Client: The target is a helix-turn-helix transcriptional regulator from Erysipelotrichaceae, possibly just one domain of it: MKSPQNVVKGETMNPHEIGVTLRKLRGIRTIKTVAQALGVTESAVANWENGIRIPRDEMKKRIAEYYGVKAGEIFFEE

The starting binder is this nanobody: QVQLVETGGGLVQPGGSLRLSCTASGFSGRINLATWYRQAPGKQRELVAVILGRRASTNYTDSVRGRFTISRDNTKNMVYLQMNSLKPEDTAVYYCNVGYTDSWGQGTQVTVSS

A model of the two together, with the target as the first chain:
Amino acid sequence: MKSPQNVVKGETMNPHEIGVTLRKLRGIRTIKTVAQALGVTESAVANWENGIRIPRDEMKKRIAEYYGVKAGEIFFEE
Amino acid sequence: QVQLVETGGGLVQPGGSLRLSCTASGFSGRINLATWYRQAPGKQRELVAVILGRRASTNYTDSVRGRFTISRDNTKNMVYLQMNSLKPEDTAVYYCNVGYTDSWGQGTQVTVSS
Repeated sequence: MKSPQNVVKGETMNPHEIGVTLRKLRGIRTIKTVAQALGVTESAVANWENGIRIPRDEMKKRIAEYYGVKAGEIFFEE
Repeated sequence: QVQLVETGGGLVQPGGSLRLSCTASGFSGRINLATWYRQAPGKQRELVAVILGRRASTNYTDSVRGRFTISRDNTKNMVYLQMNSLKPEDTAVYYCNVGYTDSWGQGTQVTVSS
């Protein structure tokens, strides 16, 4: 479900929007750098950023801490 | 279709300040994700600042942390970058981006030179 604005509070954001957010937060860092920091494969990072997979709940917190933002701001409609 | 217009650039001396504005037309609803990027001649476009979520969490590239502040006004569909203590290495074309599309405006030139 993709729309210009989805205001359903608490619902998980769609995989594409999550992926865009993660790619923007990564900036000029390489996928390898992020994967090493998070202890995951480069494929895992790429799959998240391309909207193919959503990180598991435990990993959502670690990703948010790595990028210095709140997990809810990346992964859930507020 | 979202259209982005950056304004507020100019020539400023080292140590000076500028406030950049980004108008997002054709964007409906709340700006949840917004970024500022910059591109200096011969370099890749780099992230400068991010504002994300209802709580407006922010993050910055290390070279601007403490000097630049990203903010937004969802009632006007505007995003801002307040740039203080400017240095020659901040010289670049600055671009905003909002939402989840790969739309870009023409940018606004910032030149820091004595």

Where is the site?

Consultant: It covers the target's helical residues H16, E17, V20, T21, K24, L25 and G72 to F75, plus loop residues including M13, V69, K70, F76 and E78. Numbering is sequential along each chain, with no antibody scheme. All structures and binding effects here are computed and would need experiments to confirm them.

Client: The first candidate swaps S to R at position 28 and A to P at position 56. Does that hurt binding?

Consultant: No, it is predicted to help, and this becomes the parent sequence. Position 28 in CDR1 has no lasting target contact either way, and position 56 in CDR2 still only grazes target E73. Nearby, binder S57 gains a backbone hydrogen bond to E73 and R55 settles against target K70, while binder L52 leaves target V69. Proline may steady the loop, but neither swap is isolated.

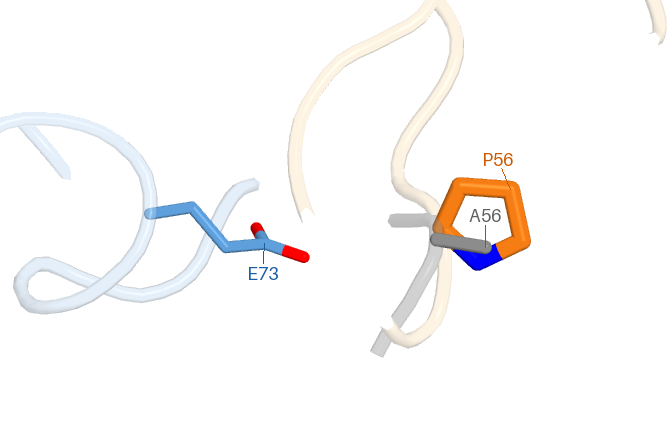
A to P at position 56 near target E73, with the old side chain gray, the new one orange and target residues blue. Dashes in these pictures mark polar contacts in a single prediction; the text goes by what most predictions agree on, which may be fewer bonds.

Client: What is the effect of G to H at position 53 with Y to K at position 100?

Consultant: Negative, and strongly so in the prediction. No reliable binding arrangement emerges. In the parent sequence, G53 in CDR2 brushes target E73 and E78, while Y100 in CDR3 lies against target M13, E17 and V20 and hydrogen bonds to the H16 backbone. Crowding at 53 or losing the ring could be responsible.

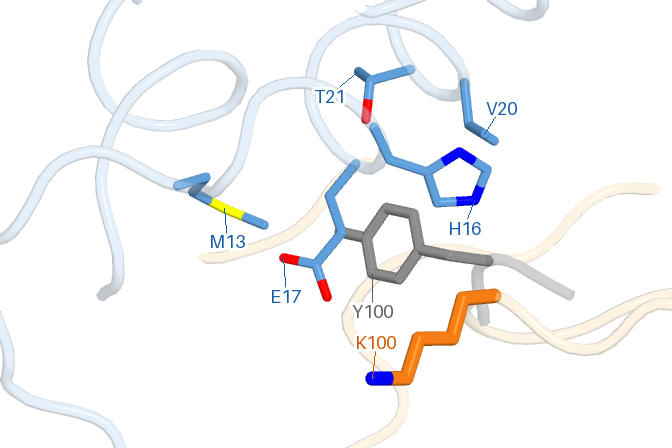
Y to K at position 100, laid onto the earlier pose, with target M13, H16, E17 and V20.

Client: Where does L to R at position 33 with R to N at position 55 land relative to the parent sequence?

Consultant: Far below it, with no dependable modelled pose. Binder L33 rests on target K24, where arginine might be repelled. Binder R55 lies along target K70 despite their like charges and forms a salt bridge with E73, which neutral asparagine cannot do.

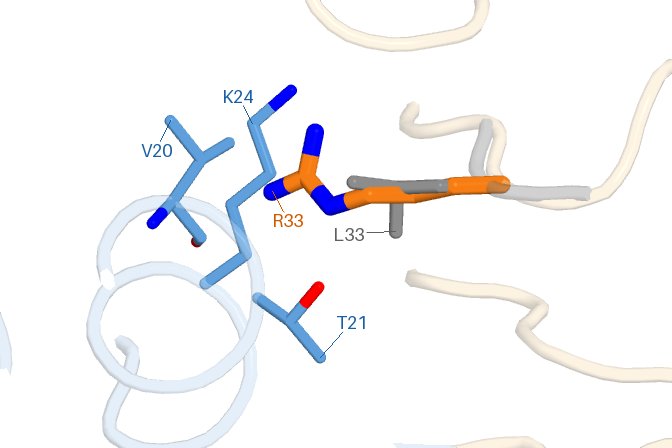
L to R at position 33, laid onto the earlier pose, with target V20, T21 and K24.

Client: Is R to H at position 28 a downgrade?

Consultant: No, it is predicted to be a lateral move, and R28 stays. Neither side chain keeps a steady hold on the target, which probably explains the indifference.

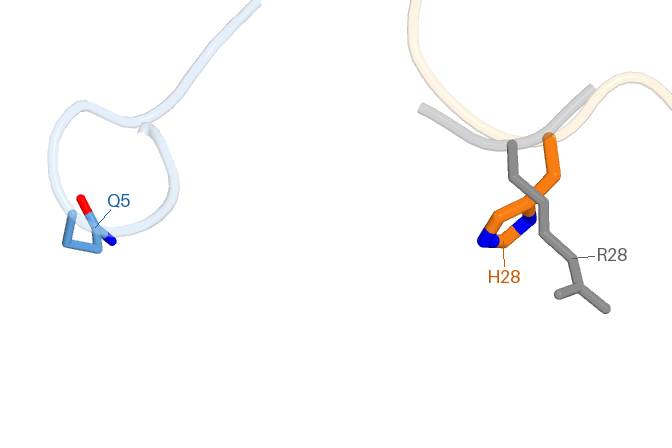
R to H at position 28, with target Q5.

Client: Does N to R at position 32 with S to V at position 57 hurt binding?

Consultant: No, the prediction improves, giving a new parent sequence. In CDR1, N32 hardly reaches target E78, whereas R32 lies against M13 and E78 and hydrogen bonds to the backbone of G72, E73 and F76. Arginine suits such a helix end, where carbonyl oxygens are often free. Binder V57 gives up serine's hydrogen bonds to target E73 but stays against hydrophobic V69. Binder L52 also gains contact with target L25, and binder R54 a salt bridge with target E78. The swaps' separate contributions are unknown.

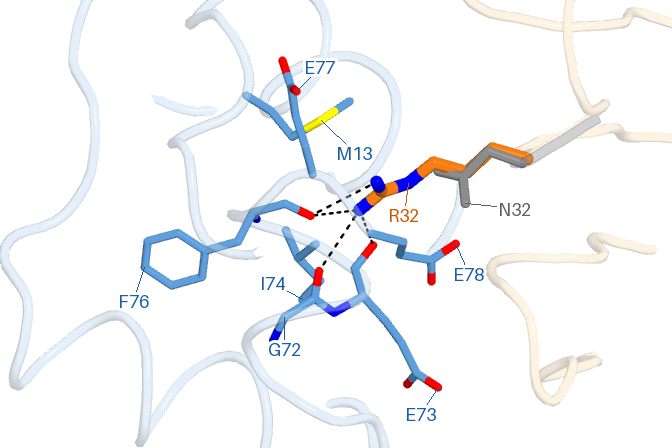
N to R at position 32, with target M13, G72, E73, F76 and E78.

Client: What is the effect of R to S at position 55 with D to W at position 102?

Consultant: Sharply negative, as computed. S55 hydrogen bonds to target E73 but lacks the salt bridge and the contact with K70. In CDR3, W102 reaches target V20 and K24, where aspartate had no steady contact, but framework L47 of the binder loses K24. The tryptophan may simply displace a useful contact.

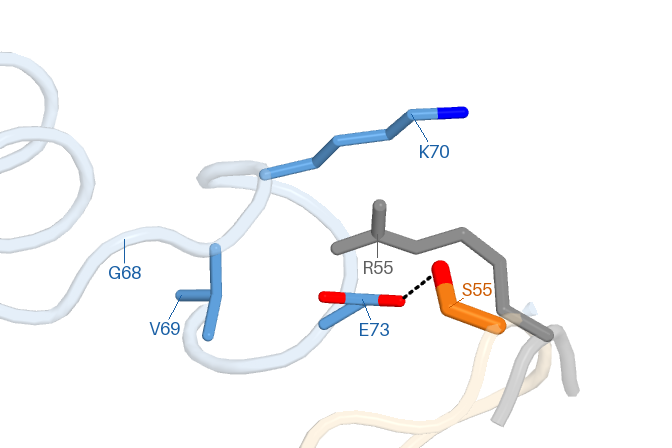
R to S at position 55, with target V69, K70 and E73.

Client: Where does Y to F at position 100 land?

Consultant: Far below the parent sequence in predicted binding. The ring still covers target M13, E17 and V20, but the hydrogen bond to the H16 backbone disappears. Binder R32 also loses its bond to target F76, and binder R55 its salt bridge. Tyrosine's hydroxyl seems to help hold the whole interface in register.

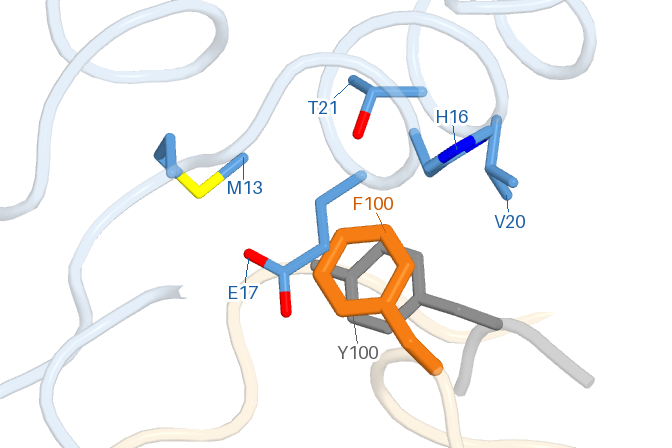
Y to F at position 100, with target M13, H16, E17 and V20.

Client: Is R to N at position 32 with Y to K at position 100 a downgrade?

Consultant: Yes, a large predicted one, with no trustworthy pose. The pair removes both the arginine that grips the target's backbone and the tyrosine beside target H16, so the blame cannot be divided.

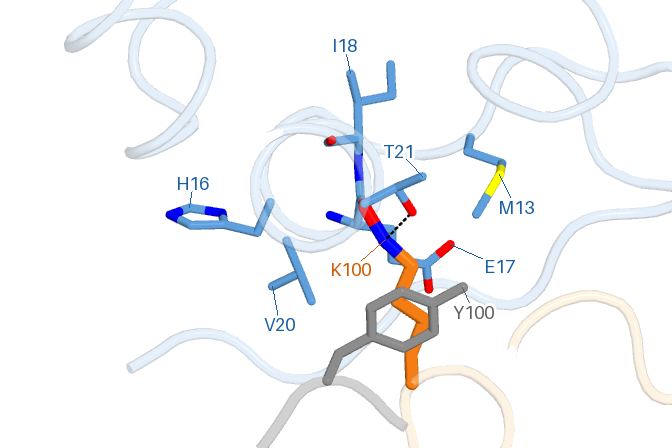
Y to K at position 100, with target M13, H16, E17 and V20.

Client: Does L to V at position 52 with V to S at position 57 hurt?

Consultant: Yes, it is expected to hurt badly. In CDR2, L52 nestles among target T21, L25 and E73, while the shorter valine only skims T21 and E73. S57 keeps target V69 and regains a hydrogen bond to E73, and binder R55 leans on E73, but binder Y100 loses target M13. The polar gain apparently cannot replace the lost packing.

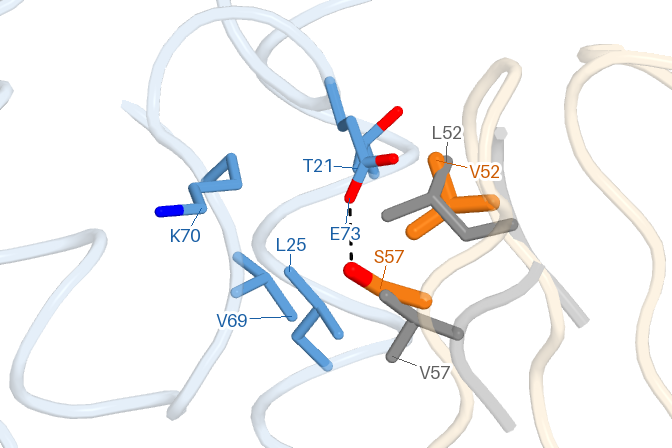
L to V at position 52 and V to S at position 57, with target T21, L25, V69 and E73.

Client: What is the effect of R to F at position 32 with L to I at position 52?

Consultant: Very negative in the prediction, which finds no convincing placement. Phenylalanine's side chain cannot donate arginine's hydrogen bonds, and isoleucine branches earlier than leucine, so it may fit poorly between target T21 and L25. Either could be the cause.

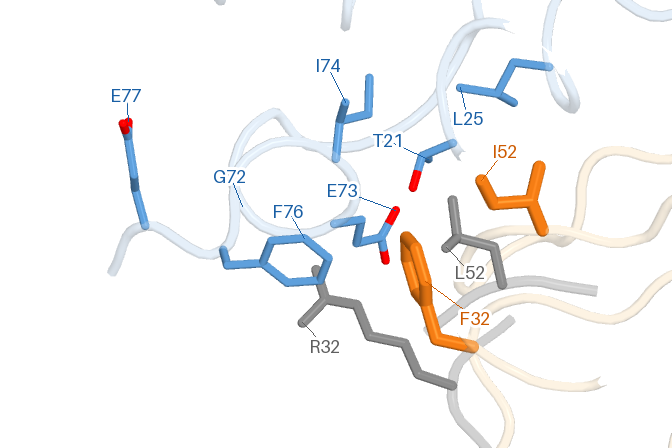
R to F at position 32 and L to I at position 52, with target T21, L25, G72, E73 and F76.

Client: Where does V to I at position 50 land?

Consultant: Above the parent sequence in predicted binding, so it takes over. This CDR2 valine only just meets target K24, while isoleucine sits against both K24 and L25. One extra carbon seems to fill a gap beside the leucine and the nonpolar stem of the lysine.

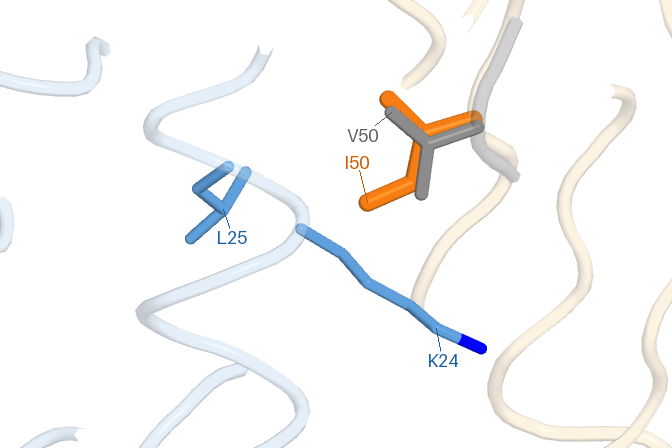
V to I at position 50, with target K24 and L25.

Client: Is V to L at position 57 with N to D at position 97 a downgrade?

Consultant: Yes, a steep one by the prediction. L57 touches target V69 as valine does. In CDR3, D97 turns asparagine's hydrogen bond with target K24 into a salt bridge, and binder D102 gains bridges to target R23 and K24. These contacts look favorable and do not explain the drop.

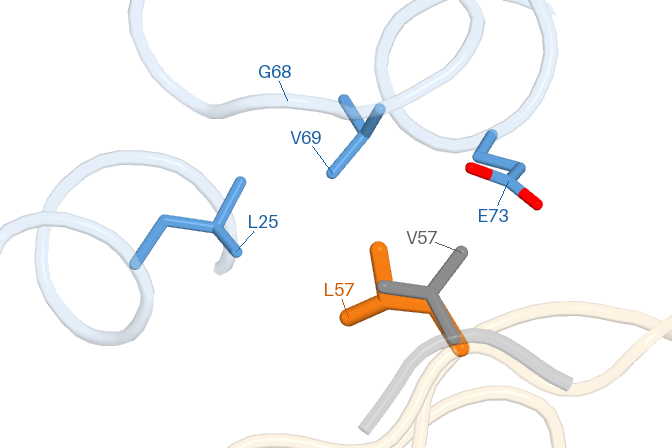
V to L at position 57, with target L25, V69 and E73.

Client: Does R to S at position 55 hurt on its own?

Consultant: Yes, predicted binding falls. Serine again trades the salt bridge with target E73 and the contact with K70 for a hydrogen bond to E73. Arginine's contacts appear to outweigh any repulsion from K70.

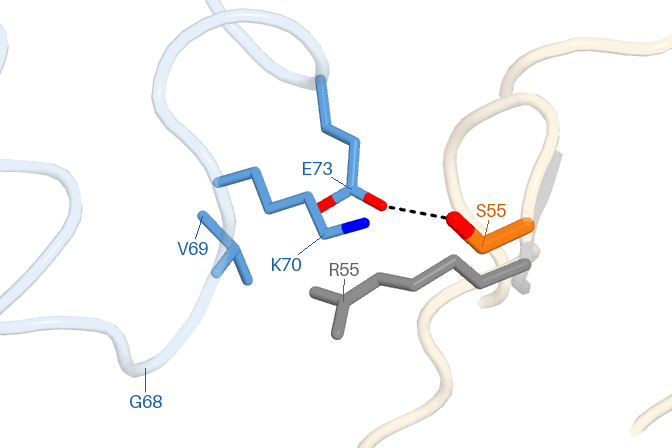
R to S at position 55, with target V69, K70 and E73.

Client: And the effect of Y to K at position 100 alone?

Consultant: Heavily negative, with no credible computed pose. Lysine might seem a match for target E17, but it probably cannot replace a flat ring over M13 and V20 that also bonds to H16. This swap alone could account for both earlier losses that include it.

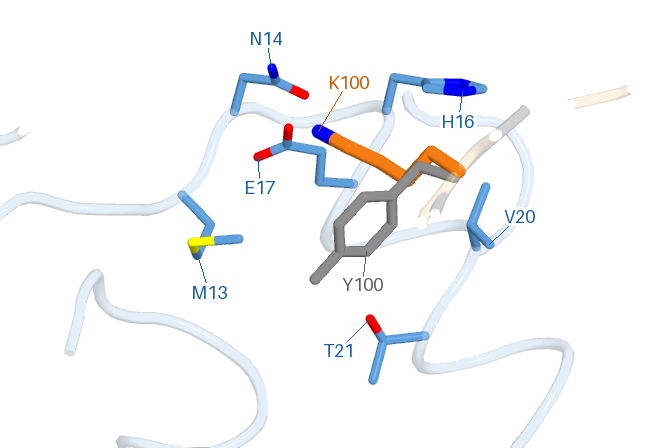
Y to K at position 100, laid onto the earlier pose, with target M13, H16, E17 and V20.

Client: Where does I to V at position 50 with V to S at position 57 land?

Consultant: Far below the parent sequence, as modelled. V50 loses target K24 and barely meets L25. S57 restores two hydrogen bonds to target E73 and binder R32 gains a salt bridge with target E78, but binder R55 loses its bridge to E73. Again, added polar contacts do not seem to make up for smaller hydrophobic side chains.

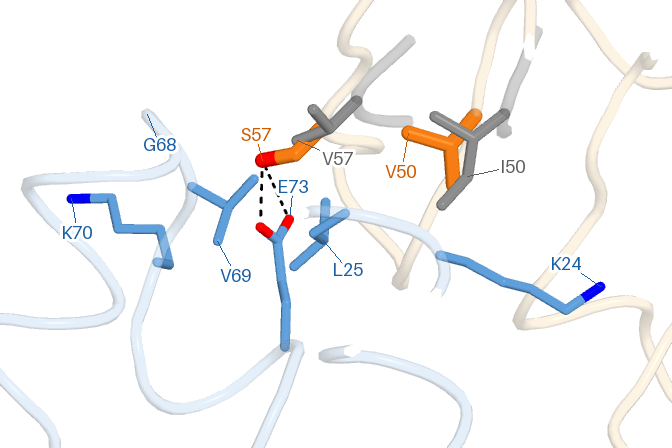
I to V at position 50 and V to S at position 57, with target K24, L25, V69 and E73.

Client: Is L to T at position 33 a downgrade?

Consultant: Yes, a major predicted one, leaving the pose uncertain. Threonine is shorter and more polar than leucine, so it probably cannot cover the stem of target K24. That fits the earlier loss involving arginine here.

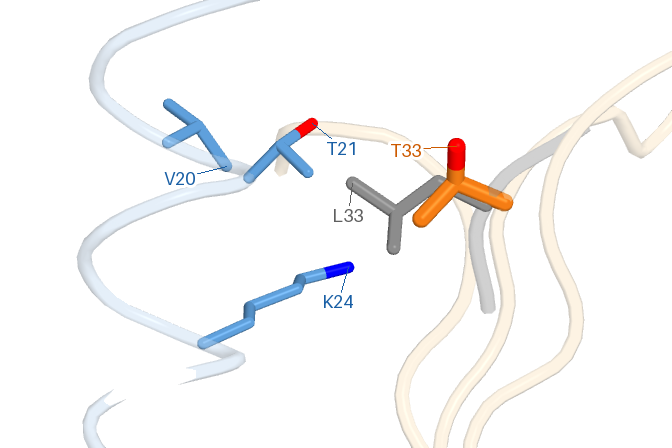
L to T at position 33, with target V20, T21 and K24.

Client: Does R to Q at position 55 with N to Y at position 97 hurt?

Consultant: Yes, severely in the prediction. Q55 makes only glancing contact with target K70 and E73. Y97 lies against target V20 and K24 but drops asparagine's hydrogen bond. Binder Y37 now engages K24, while binder L33 loses its contact there and T35 its hydrogen bond. The bulky ring may disturb the pocket around that lysine, though the missing arginine could also be responsible.

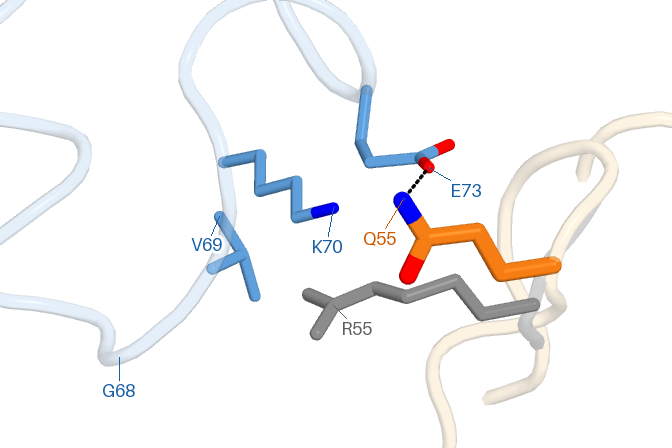
R to Q at position 55, with target V69, K70 and E73.

Client: What is the effect of L to K at position 52 with Y to Q at position 100?

Consultant: Deeply negative, with no well-defined predicted complex. Lysine would bring charge to the largely nonpolar patch at target T21 and L25, and glutamine has no ring to lay over M13 and V20. Both plausibly contribute.

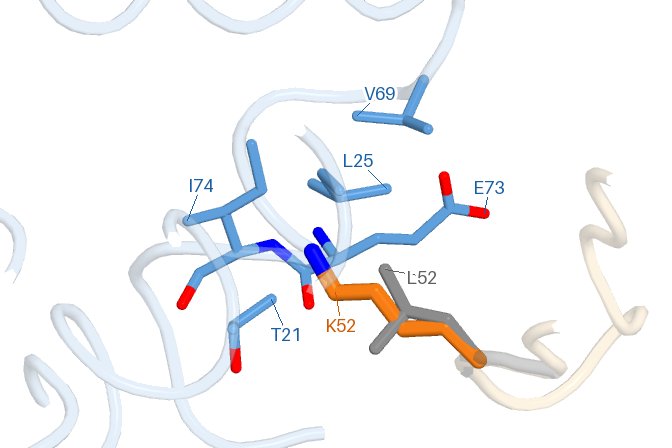
L to K at position 52, laid onto the earlier pose, with target T21, L25 and E73.

Client: Where does R to K at position 55 land?

Consultant: Far below the parent sequence in predicted binding. Lysine stays close to the like charge of target K70, yet neither packs against it nor bridges to E73. It may retain the repulsion without the benefits, which would explain why serine costs less.

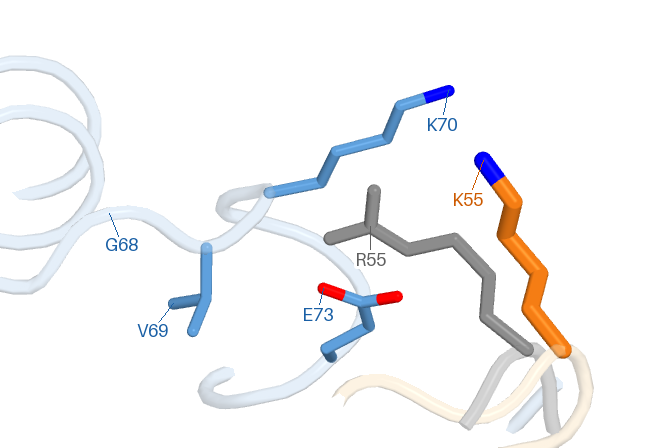
R to K at position 55, with target V69, K70 and E73.

Client: Which design is best overall?

Consultant: The candidate that introduces I50, which also carries R28, R32, P56 and V57. It is predicted to bind far better than the start, with a confidently modelled interface: QVQLVETGGGLVQPGGSLRLSCTASGFRGRIRLATWYRQAPGKQRELVAIILGRRPVTNYTDSVRGRFTISRDNTKNMVYLQMNSLKPEDTAVYYCNVGYTDSWGQGTQVTVSS

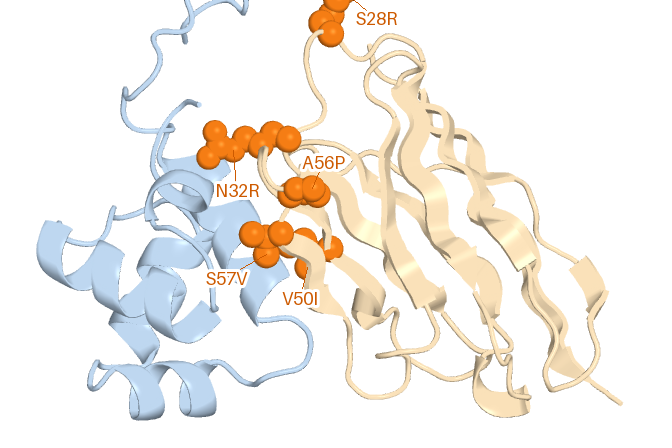
The final complex, with the target pale blue, the binder pale orange and side chains that differ from the start as orange spheres.

Client: So what does this target want from a binder?

Consultant: The predictions favor a snug pocket around target K24, made of binder L33, L47 and I50, with hydrogen bonds from T35 and N97. They favor tyrosine at 100, with its ring over target M13, E17 and V20 and a bond to the H16 backbone, and arginine at 55, along target K70 and paired with E73. With less certainty, because these positions only change in pairs, they favor arginine at 32 for the target's backbone at G72, E73 and F76, leucine at 52 against target T21 and L25, and valine at 57 on target V69. Position 28 looks tolerant.

They argue against shrinking the hydrophobic side chains or making them polar, and against assuming that phenylalanine can stand in for Y100 or lysine for R55. Extra salt bridges or bulky rings near target K24 appear only in candidates predicted to bind much worse.